Designing a minibinder against a Verrucomicrobiota acylphosphatase

The target was an acylphosphatase from Verrucomicrobiota, a member of a family of small enzymes that hydrolyze acyl phosphates. The site was a helix on its surface and the strand running alongside. Every structure and effect described here was predicted, and none rests on a binding measurement.

The target sequence: MKKRLRAIYSGRVQGVGFRATVARLARHFPLEGAIWNRRDGRVELVVEGEQSAIAGLLDAIRDTHLAPWIDSVDVLWEEPTNQLRGFSISWEEDLHSGC

The starting binder, of 94 residues: SNELQSALLNEIFKVNKKFNKKFNKKPIKSEKEFKKFIAKLRKAYKKAREKVYEESGPKDKKAKDQLEDFHDLLLEERVEKYRKAYEERIKRLQ

Folding the sequences together gives this model.
Amino acid sequence: MKKRLRAIYSGRVQGVGFRATVARLARHFPLEGAIWNRRDGRVELVVEGEQSAIAGLLDAIRDTHLAPWIDSVDVLWEEPTNQLRGFSISWEEDLHSGC
Amino acid sequence: SNELQSALLNEIFKVNKKFNKKFNKKPIKSEKEFKKFIAKLRKAYKKAREKVYEESGPKDKKAKDQLEDFHDLLLEERVEKYRKAYEERIKRLQ
């Protein structure tokens, strides 16, 4: 069953290659999603796929060389949109057609 | 709820960091050693969940069940990761 997760990473996560690192990791999972910088300095990730693949990506992010720079993550399960294609680094506006 | 799941995930990150150091520092070379390592990991994950309960406690059965489901999901993914790494090491030694 397809699930959707939104994760917001706090810490020194902008300007350090975090988005690129997550996008590269995501290629190893059967997931679709996007990641972008927020104006408040956090990084926002949305992914859709099987629950185990999503958990696998969340796990893998914390094994990277950037893990010490992550102060915390906030997660929210949402209804799948089925509108994500591949995995991209994006502007918030491109992925967030609603609120 | 989502706040409890976020708190759990952040605690689990601390556990994973500790166990990654253990896993990399002394190679596990037998199934007996691997089972002991995983047993300790399961205990640490349980302690992380208990800490979240103590700090913010689920308010109802639904929130408790959701947190336990998320805990189990994260644990199984981490166990599988360690199992794959262990199995690859054993194959290289053959």

In the starting model, the binder's first helix followed the target strand from Ser72 to Trp77 and reached across to target Arg62. Its third helix lay along the target helix from Gln51 to Asp63. Each design was made by editing the best binder so far, called the reference, and was compared with it. The starting binder was the first reference.

1. Phe13 to Leu, in the first helix, and Gln66 to Glu, in the third, were strongly disfavored by the calculation. Phe13 had rested against target Arg62 and Ala67, whereas leucine reached only Arg62. Position 66 had no lasting contact in either form. Losing the broad aromatic face may have mattered, but so may the added negative charge.

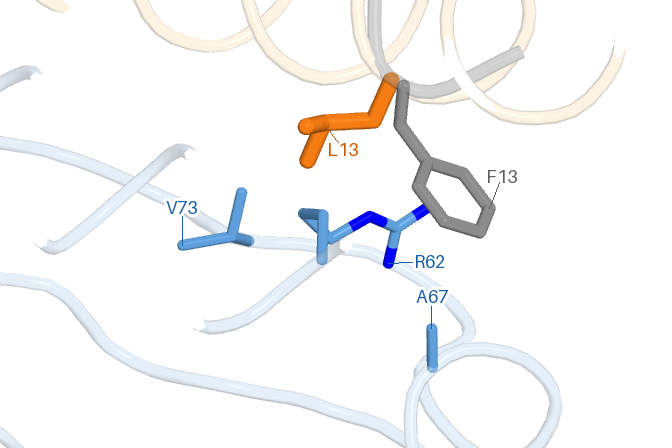
Phe13 to Leu near target Arg62, Ala67 and Val73, with the old side chain gray, the new one orange and target residues blue, as in all close-ups. Dashes in these pictures mark polar contacts in a single prediction; a bond that most other predictions lack is treated as absent in the text.

2. Asp69 to Glu, in the third helix, was expected to enhance affinity, and this design became the reference. The aspartate had made no stable contact, while the longer glutamate just grazed target Gln51. So faint a touch hardly explained the gain.

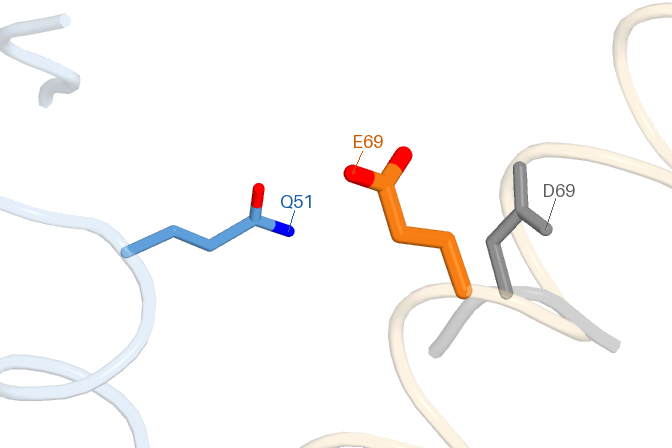
Asp69 to Glu beside target Gln51.

3. Glu77 to Ala and Lys81 to Arg, both in the third helix, were predicted to be advantageous and were carried forward. Glu77 had lain against target Ala55 and Gly56, and the alanine sat against target Asp59. Arg81 kept the lysine's salt bridges to target Asp59 and Asp63, and packed against Ala60 and Asp63. Binder Leu74 also settled onto target Ala55. Removing an acid near an acidic patch could have helped, as could arginine's broader charged group, but their shares could not be separated.

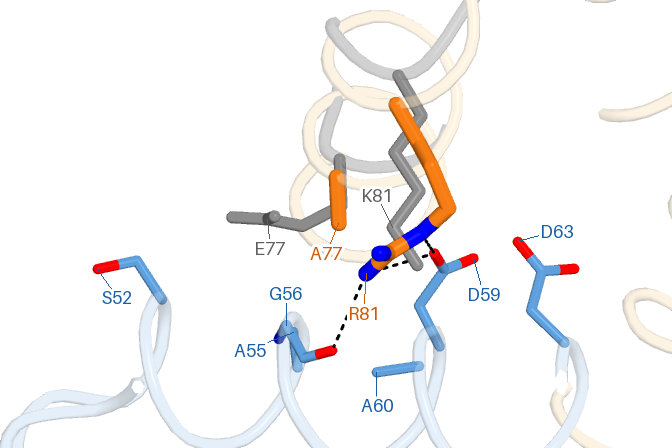
Glu77 to Ala and Lys81 to Arg, with target Ala55, Gly56, Asp59, Ala60 and Asp63.

4. Phe13 to Gln with Arg81 to Lys was far inferior by the score. Glutamine stayed against target Arg62 and made a hydrogen bond to the backbone of Ala67, but lacked the ring's contact with Val73. Lysine held target Asp63 while letting go of Asp59 and Ala60. Both helices had lost contacts, so either edit might have been responsible.

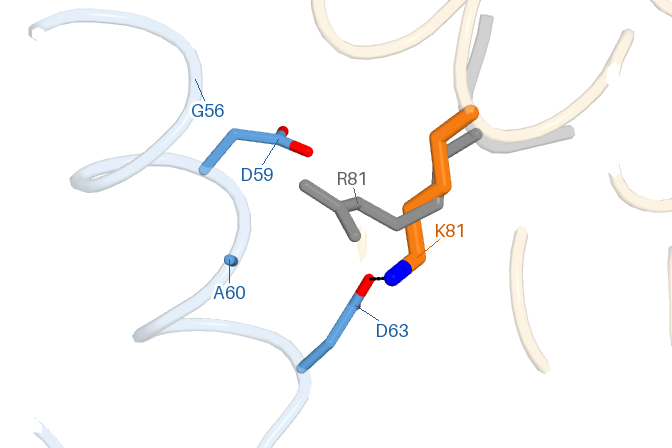
Arg81 to Lys, with target Gly56, Asp59, Ala60 and Asp63.

5. Leu74 to Ala, in the third helix, was expected to reduce affinity. Leucine had covered target Ala55, and alanine made no lasting contact. A small target side chain leaves room for a larger nonpolar partner, and a methyl group was probably too short to fill it.

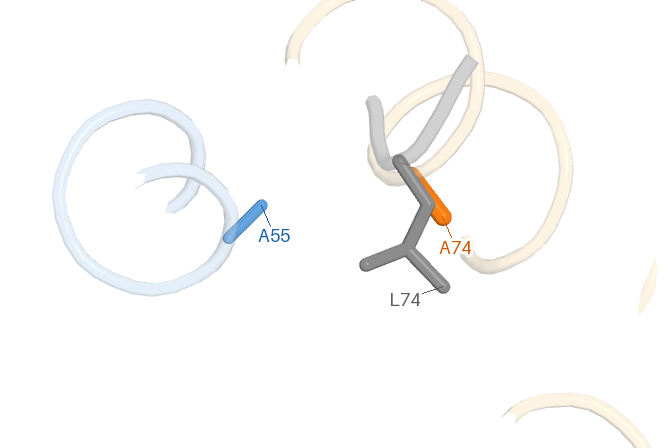
Leu74 to Ala opposite target Ala55.

6. The calculation disfavored Leu74 to Ala combined with Arg81 to Asn. Ala74 only brushed target Ala55. Asparagine, short and neutral, came just within reach of target Asp59 and Asp63, and the salt bridges from that position were gone. Because Ala74 was already unfavorable alone, the cost of the asparagine remained unclear.

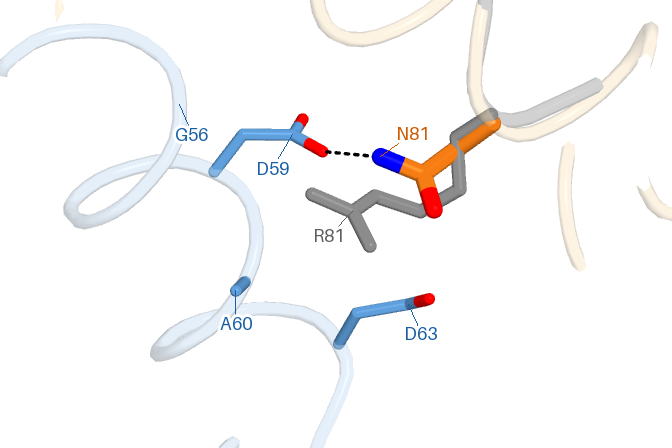
Arg81 to Asn, with target Gly56, Asp59, Ala60 and Asp63.

7. Glu69 to Ser together with Arg78 to Gln was predicted to be severely damaging. The binder could not be placed reliably, so no new contacts could be read. In the reference, Glu69 had merely grazed target Gln51, while Arg78, in the third helix, had formed salt bridges with target Asp59 and Asp63. That made the lost positive charge the likelier cause.

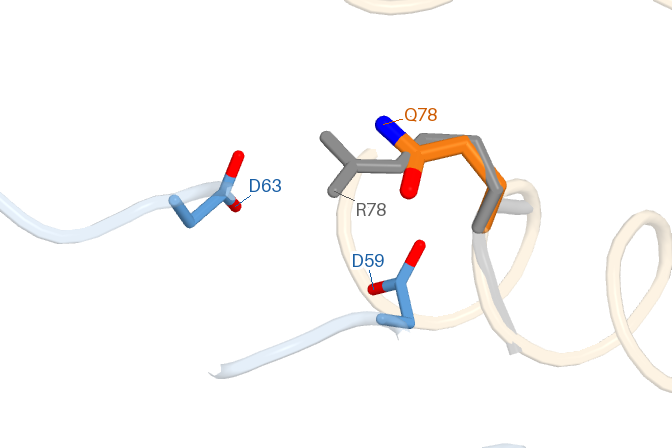
Arg78 to Gln near target Asp59 and Asp63, with the variant laid onto the earlier design's pose.

8. Glu69 to Asp left the score essentially level, and the reference kept its glutamate. The light touch on target Gln51 disappeared, as did the packing of binder Leu74 on target Ala55. This reversed the edit of design 2 without reversing its gain, a warning that a marginal contact may count in one background and not in another.

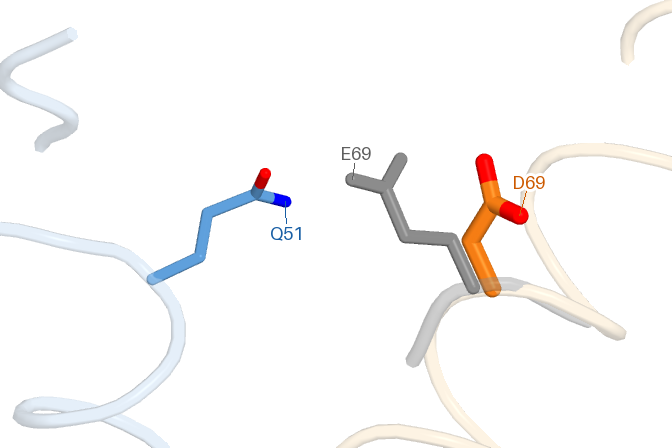
Glu69 to Asp beside target Gln51.

9. Gln5 to Glu, in the first helix, and Leu74 to Pro, in the third, were expected to reduce affinity sharply. No dependable binding arrangement emerged. Gln5 had been hydrogen bonded to target Trp77, and Leu74 had lain on target Ala55. Proline lacks the backbone amide hydrogen that a helix needs and may have distorted the third helix, although the new acid could also have contributed.

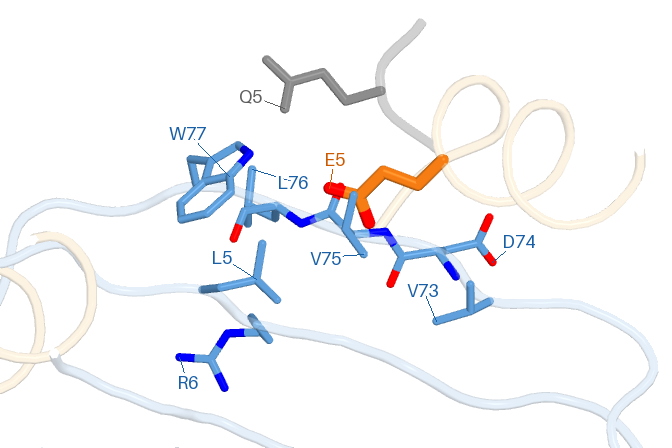
Gln5 to Glu near target Val73 through Trp77, with the variant laid onto the earlier design's pose.

10. Leu9 to Glu and Phe13 to His, a turn apart in the first helix, were heavily disfavored by the calculation. Glu9 still touched target Val73 and added a salt bridge to Arg62, while His13 kept Arg62 but lost Val73. Contacts shifted elsewhere too: binder Glu69 gained a hydrogen bond to target Gln51, for example, while binder Asn2 and Leu74 lost their holds on target Trp77 and Ala55. The new polar contacts apparently could not pay for replacing nonpolar side chains.

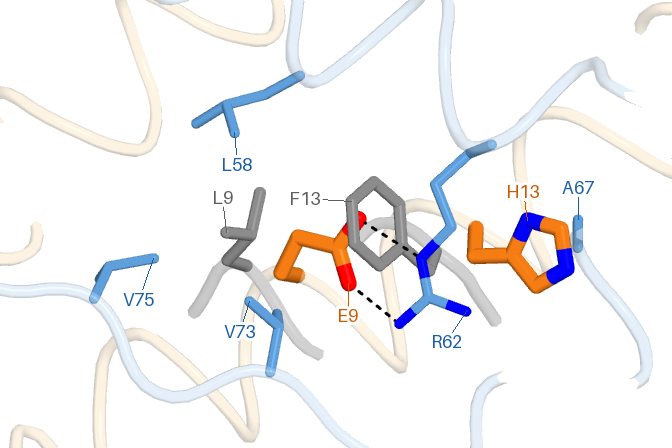
Leu9 to Glu and Phe13 to His, with target Leu58, Arg62, Ala67, Val73 and Val75.

11. Asn10 to Tyr with Arg78 to His proved far inferior by the score, and the model gave no trustworthy placement. Asn10, in the first helix, had rested on target Ser72 and made a hydrogen bond to the backbone of Val73, a close fit that bulky tyrosine would be unlikely to copy. Histidine, shorter than arginine and mostly neutral, seemed a poor partner for target Asp59 and Asp63. Either loss might have been enough.

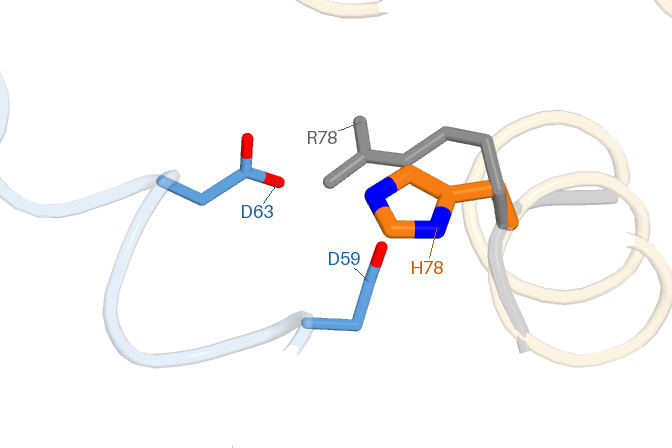
Arg78 to His near target Asp59 and Asp63, with the variant laid onto the earlier design's pose.

12. Glu69 to Lys and His71 to Gln, both in the third helix, were favored by the calculation and gave the new reference. Where glutamate had only skimmed target Gln51, lysine made a hydrogen bond to it. Position 71 had no stable target contact before or after. A long, flexible donor suits a glutamine's carbonyl oxygen, so Lys69 offered the more visible explanation, but neither edit was tested alone.

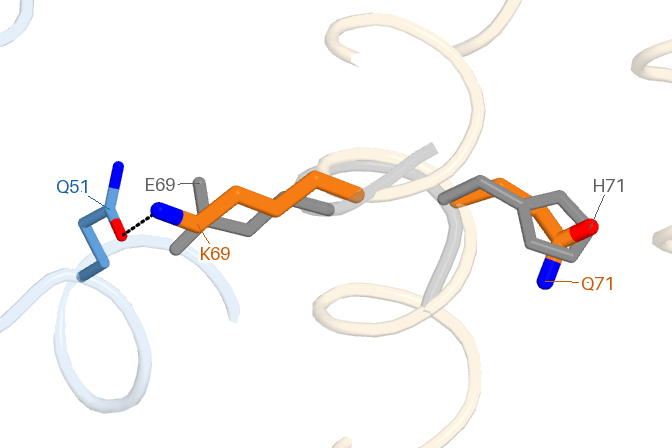
Glu69 to Lys and His71 to Gln, with target Gln51.

13. Arg78 to Gln, by itself, was expected to reduce affinity greatly. The reference's salt bridges to target Asp59 and Asp63 gave way to a complex that could not be modelled with confidence. Glutamine can donate hydrogen bonds, but it is shorter and uncharged. With the edit isolated, the inference was that these aspartates needed a long, positive partner here.

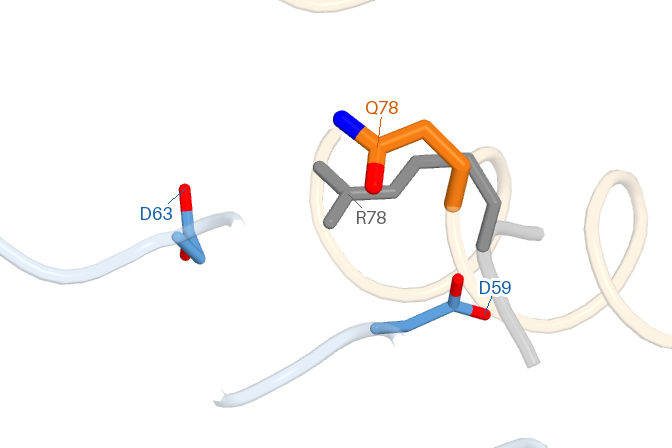
Arg78 to Gln near target Asp59 and Asp63.

14. Leu74 to His alongside Arg78 to Gln was predicted to be very damaging. Histidine kept the contact with target Ala55, extended to Leu58 and Asp59, and made a hydrogen bond to Asp59. Gln78, however, scarcely reached target Asp59 and Asp63. Binder Ala77 and Arg81 also lost Asp59, and binder Phe70 left target Leu58. The histidine's extra contacts did not appear to make up for the missing arginine.

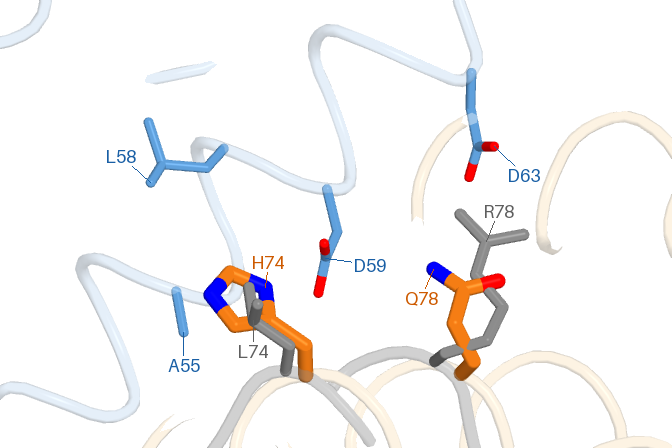
Leu74 to His and Arg78 to Gln, with target Ala55, Leu58, Asp59 and Asp63.

15. Asn2 to Phe and Gln5 to Val, at the start of the first helix, were predicted to be tolerated, with no clear gain, and were not kept. Phe2 lay on target Leu76 as asparagine had, but without the hydrogen bond to the backbone of Trp77. Val5 packed against target Val75 in place of glutamine's hydrogen bond to Trp77. Nonpolar contact may have roughly repaid the lost bonds.

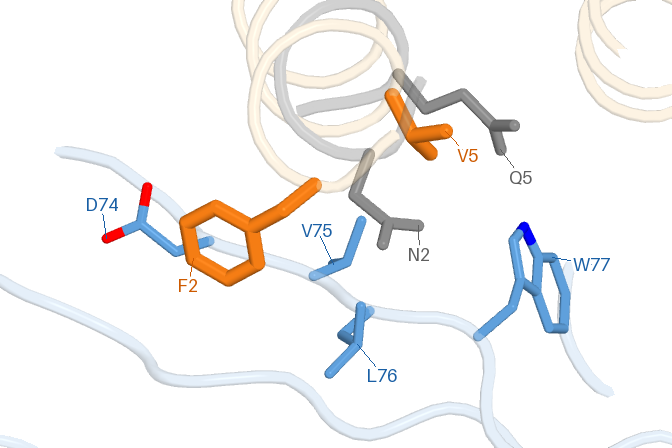
Asn2 to Phe and Gln5 to Val, with target Asp74, Val75, Leu76 and Trp77.

16. The calculation strongly disfavored Phe13 to Tyr paired with Arg78 to Asn, and left the binder's position uncertain. Phe13 had leaned on target Arg62, and Arg78 had bridged target Asp59 and Asp63. Asparagine is neutral and even shorter than glutamine, so it could plausibly account for the whole result. Little could be learned about the tyrosine's added hydroxyl.

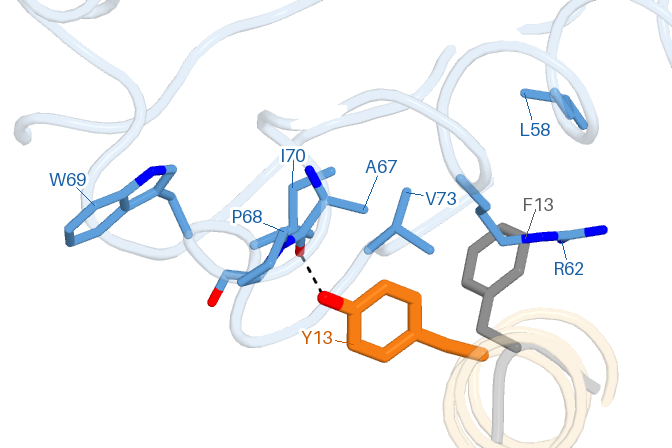
Phe13 to Tyr, with target Leu58, Arg62, Ala67, Ile70 and Val73 among the residues drawn.

17. Ile12 to Val, in the first helix, was expected to leave affinity about the same, and the reference stood. Neither side chain had a lasting contact with the target, although binder Gln5 gained some packing against target Trp77. Trimming a carbon away from the interface seemed to matter little.

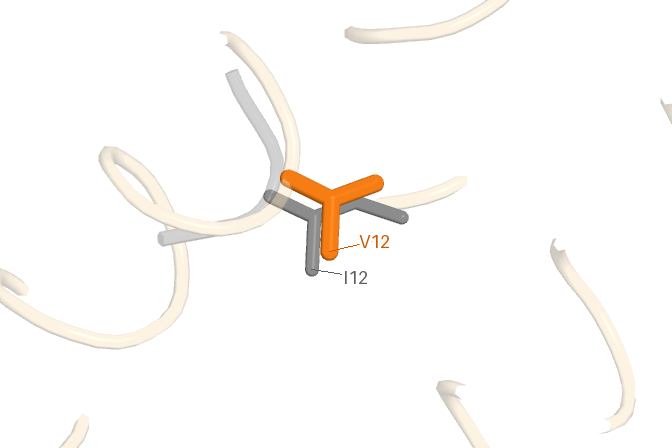
Ile12 to Val, with no target residue close enough to be drawn.

18. Arg81 to Phe was predicted to be highly damaging, with no convincing placement on the target. Arginine had formed salt bridges with target Asp59 and Asp63 and lain against Ala60. A phenyl ring offers bulk but neither charge nor hydrogen bond donors, and it probably left those carboxylates poorly satisfied.

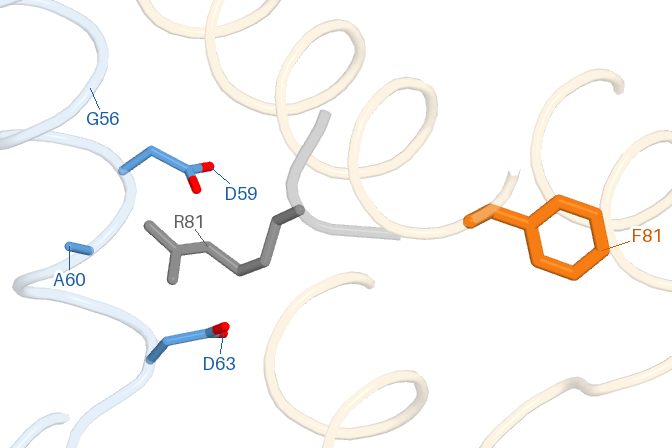
Arg81 to Phe near target Gly56, Asp59, Ala60 and Asp63, with the variant laid onto the earlier design's pose.

The best binder overall was design 12, which differed from the start by Asp69 to Lys, His71 to Gln, Glu77 to Ala and Lys81 to Arg. It was far superior to the starting binder by the score, and its interface was predicted with confidence.

The final sequence: SNELQSALLNEIFKVNKKFNKKFNKKPIKSEKEFKKFIAKLRKAYKKAREKVYEESGPKDKKAKDQLEKFQDLLLEARVERYRKAYEERIKRLQ

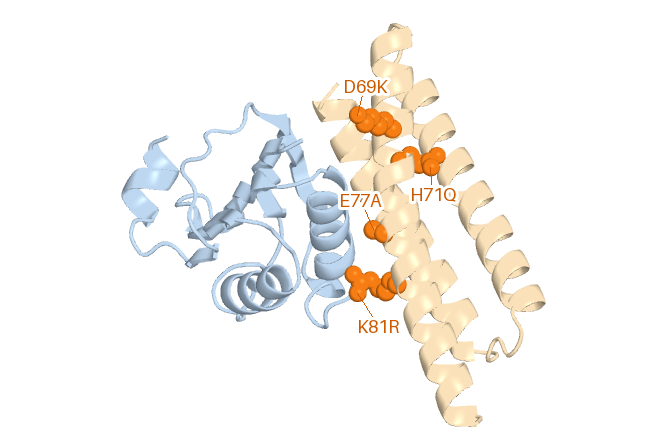
The whole final complex, with the target pale blue, the binder pale orange and the side chains that differ from the start as orange spheres.

So what did this target want? Above all, the predictions favored long, positive side chains at binder positions 78 and 81, facing target Asp59 and Asp63, with arginine at both in the best design. Next to them they favored leucine at 74 over target Ala55. Alanine at 77, and lysine at 69 reaching target Gln51, were also favored, though each arrived with a second edit. Binder Phe70, against target Leu58 and Trp77, and Leu73, against target Gln51 and Ser52, completed this face but were never varied.

On the first helix, the predictions favored keeping Leu9 against target Leu58 and Val73, Phe13 against target Arg62, and Asn10 bonded to the target strand's backbone, though all were edited only in combinations. Binder Ser6 and Asn20 supplied untested hydrogen bonds to target Val75 and Asp63. Positions 2 and 5 accepted a polar or a nonpolar pair, and position 12 a smaller side chain. The calculations argued for avoiding neutral replacements at the arginines, alanine or proline at 74, and polar side chains at 9 and 13, even when these offered a new hydrogen bond or salt bridge.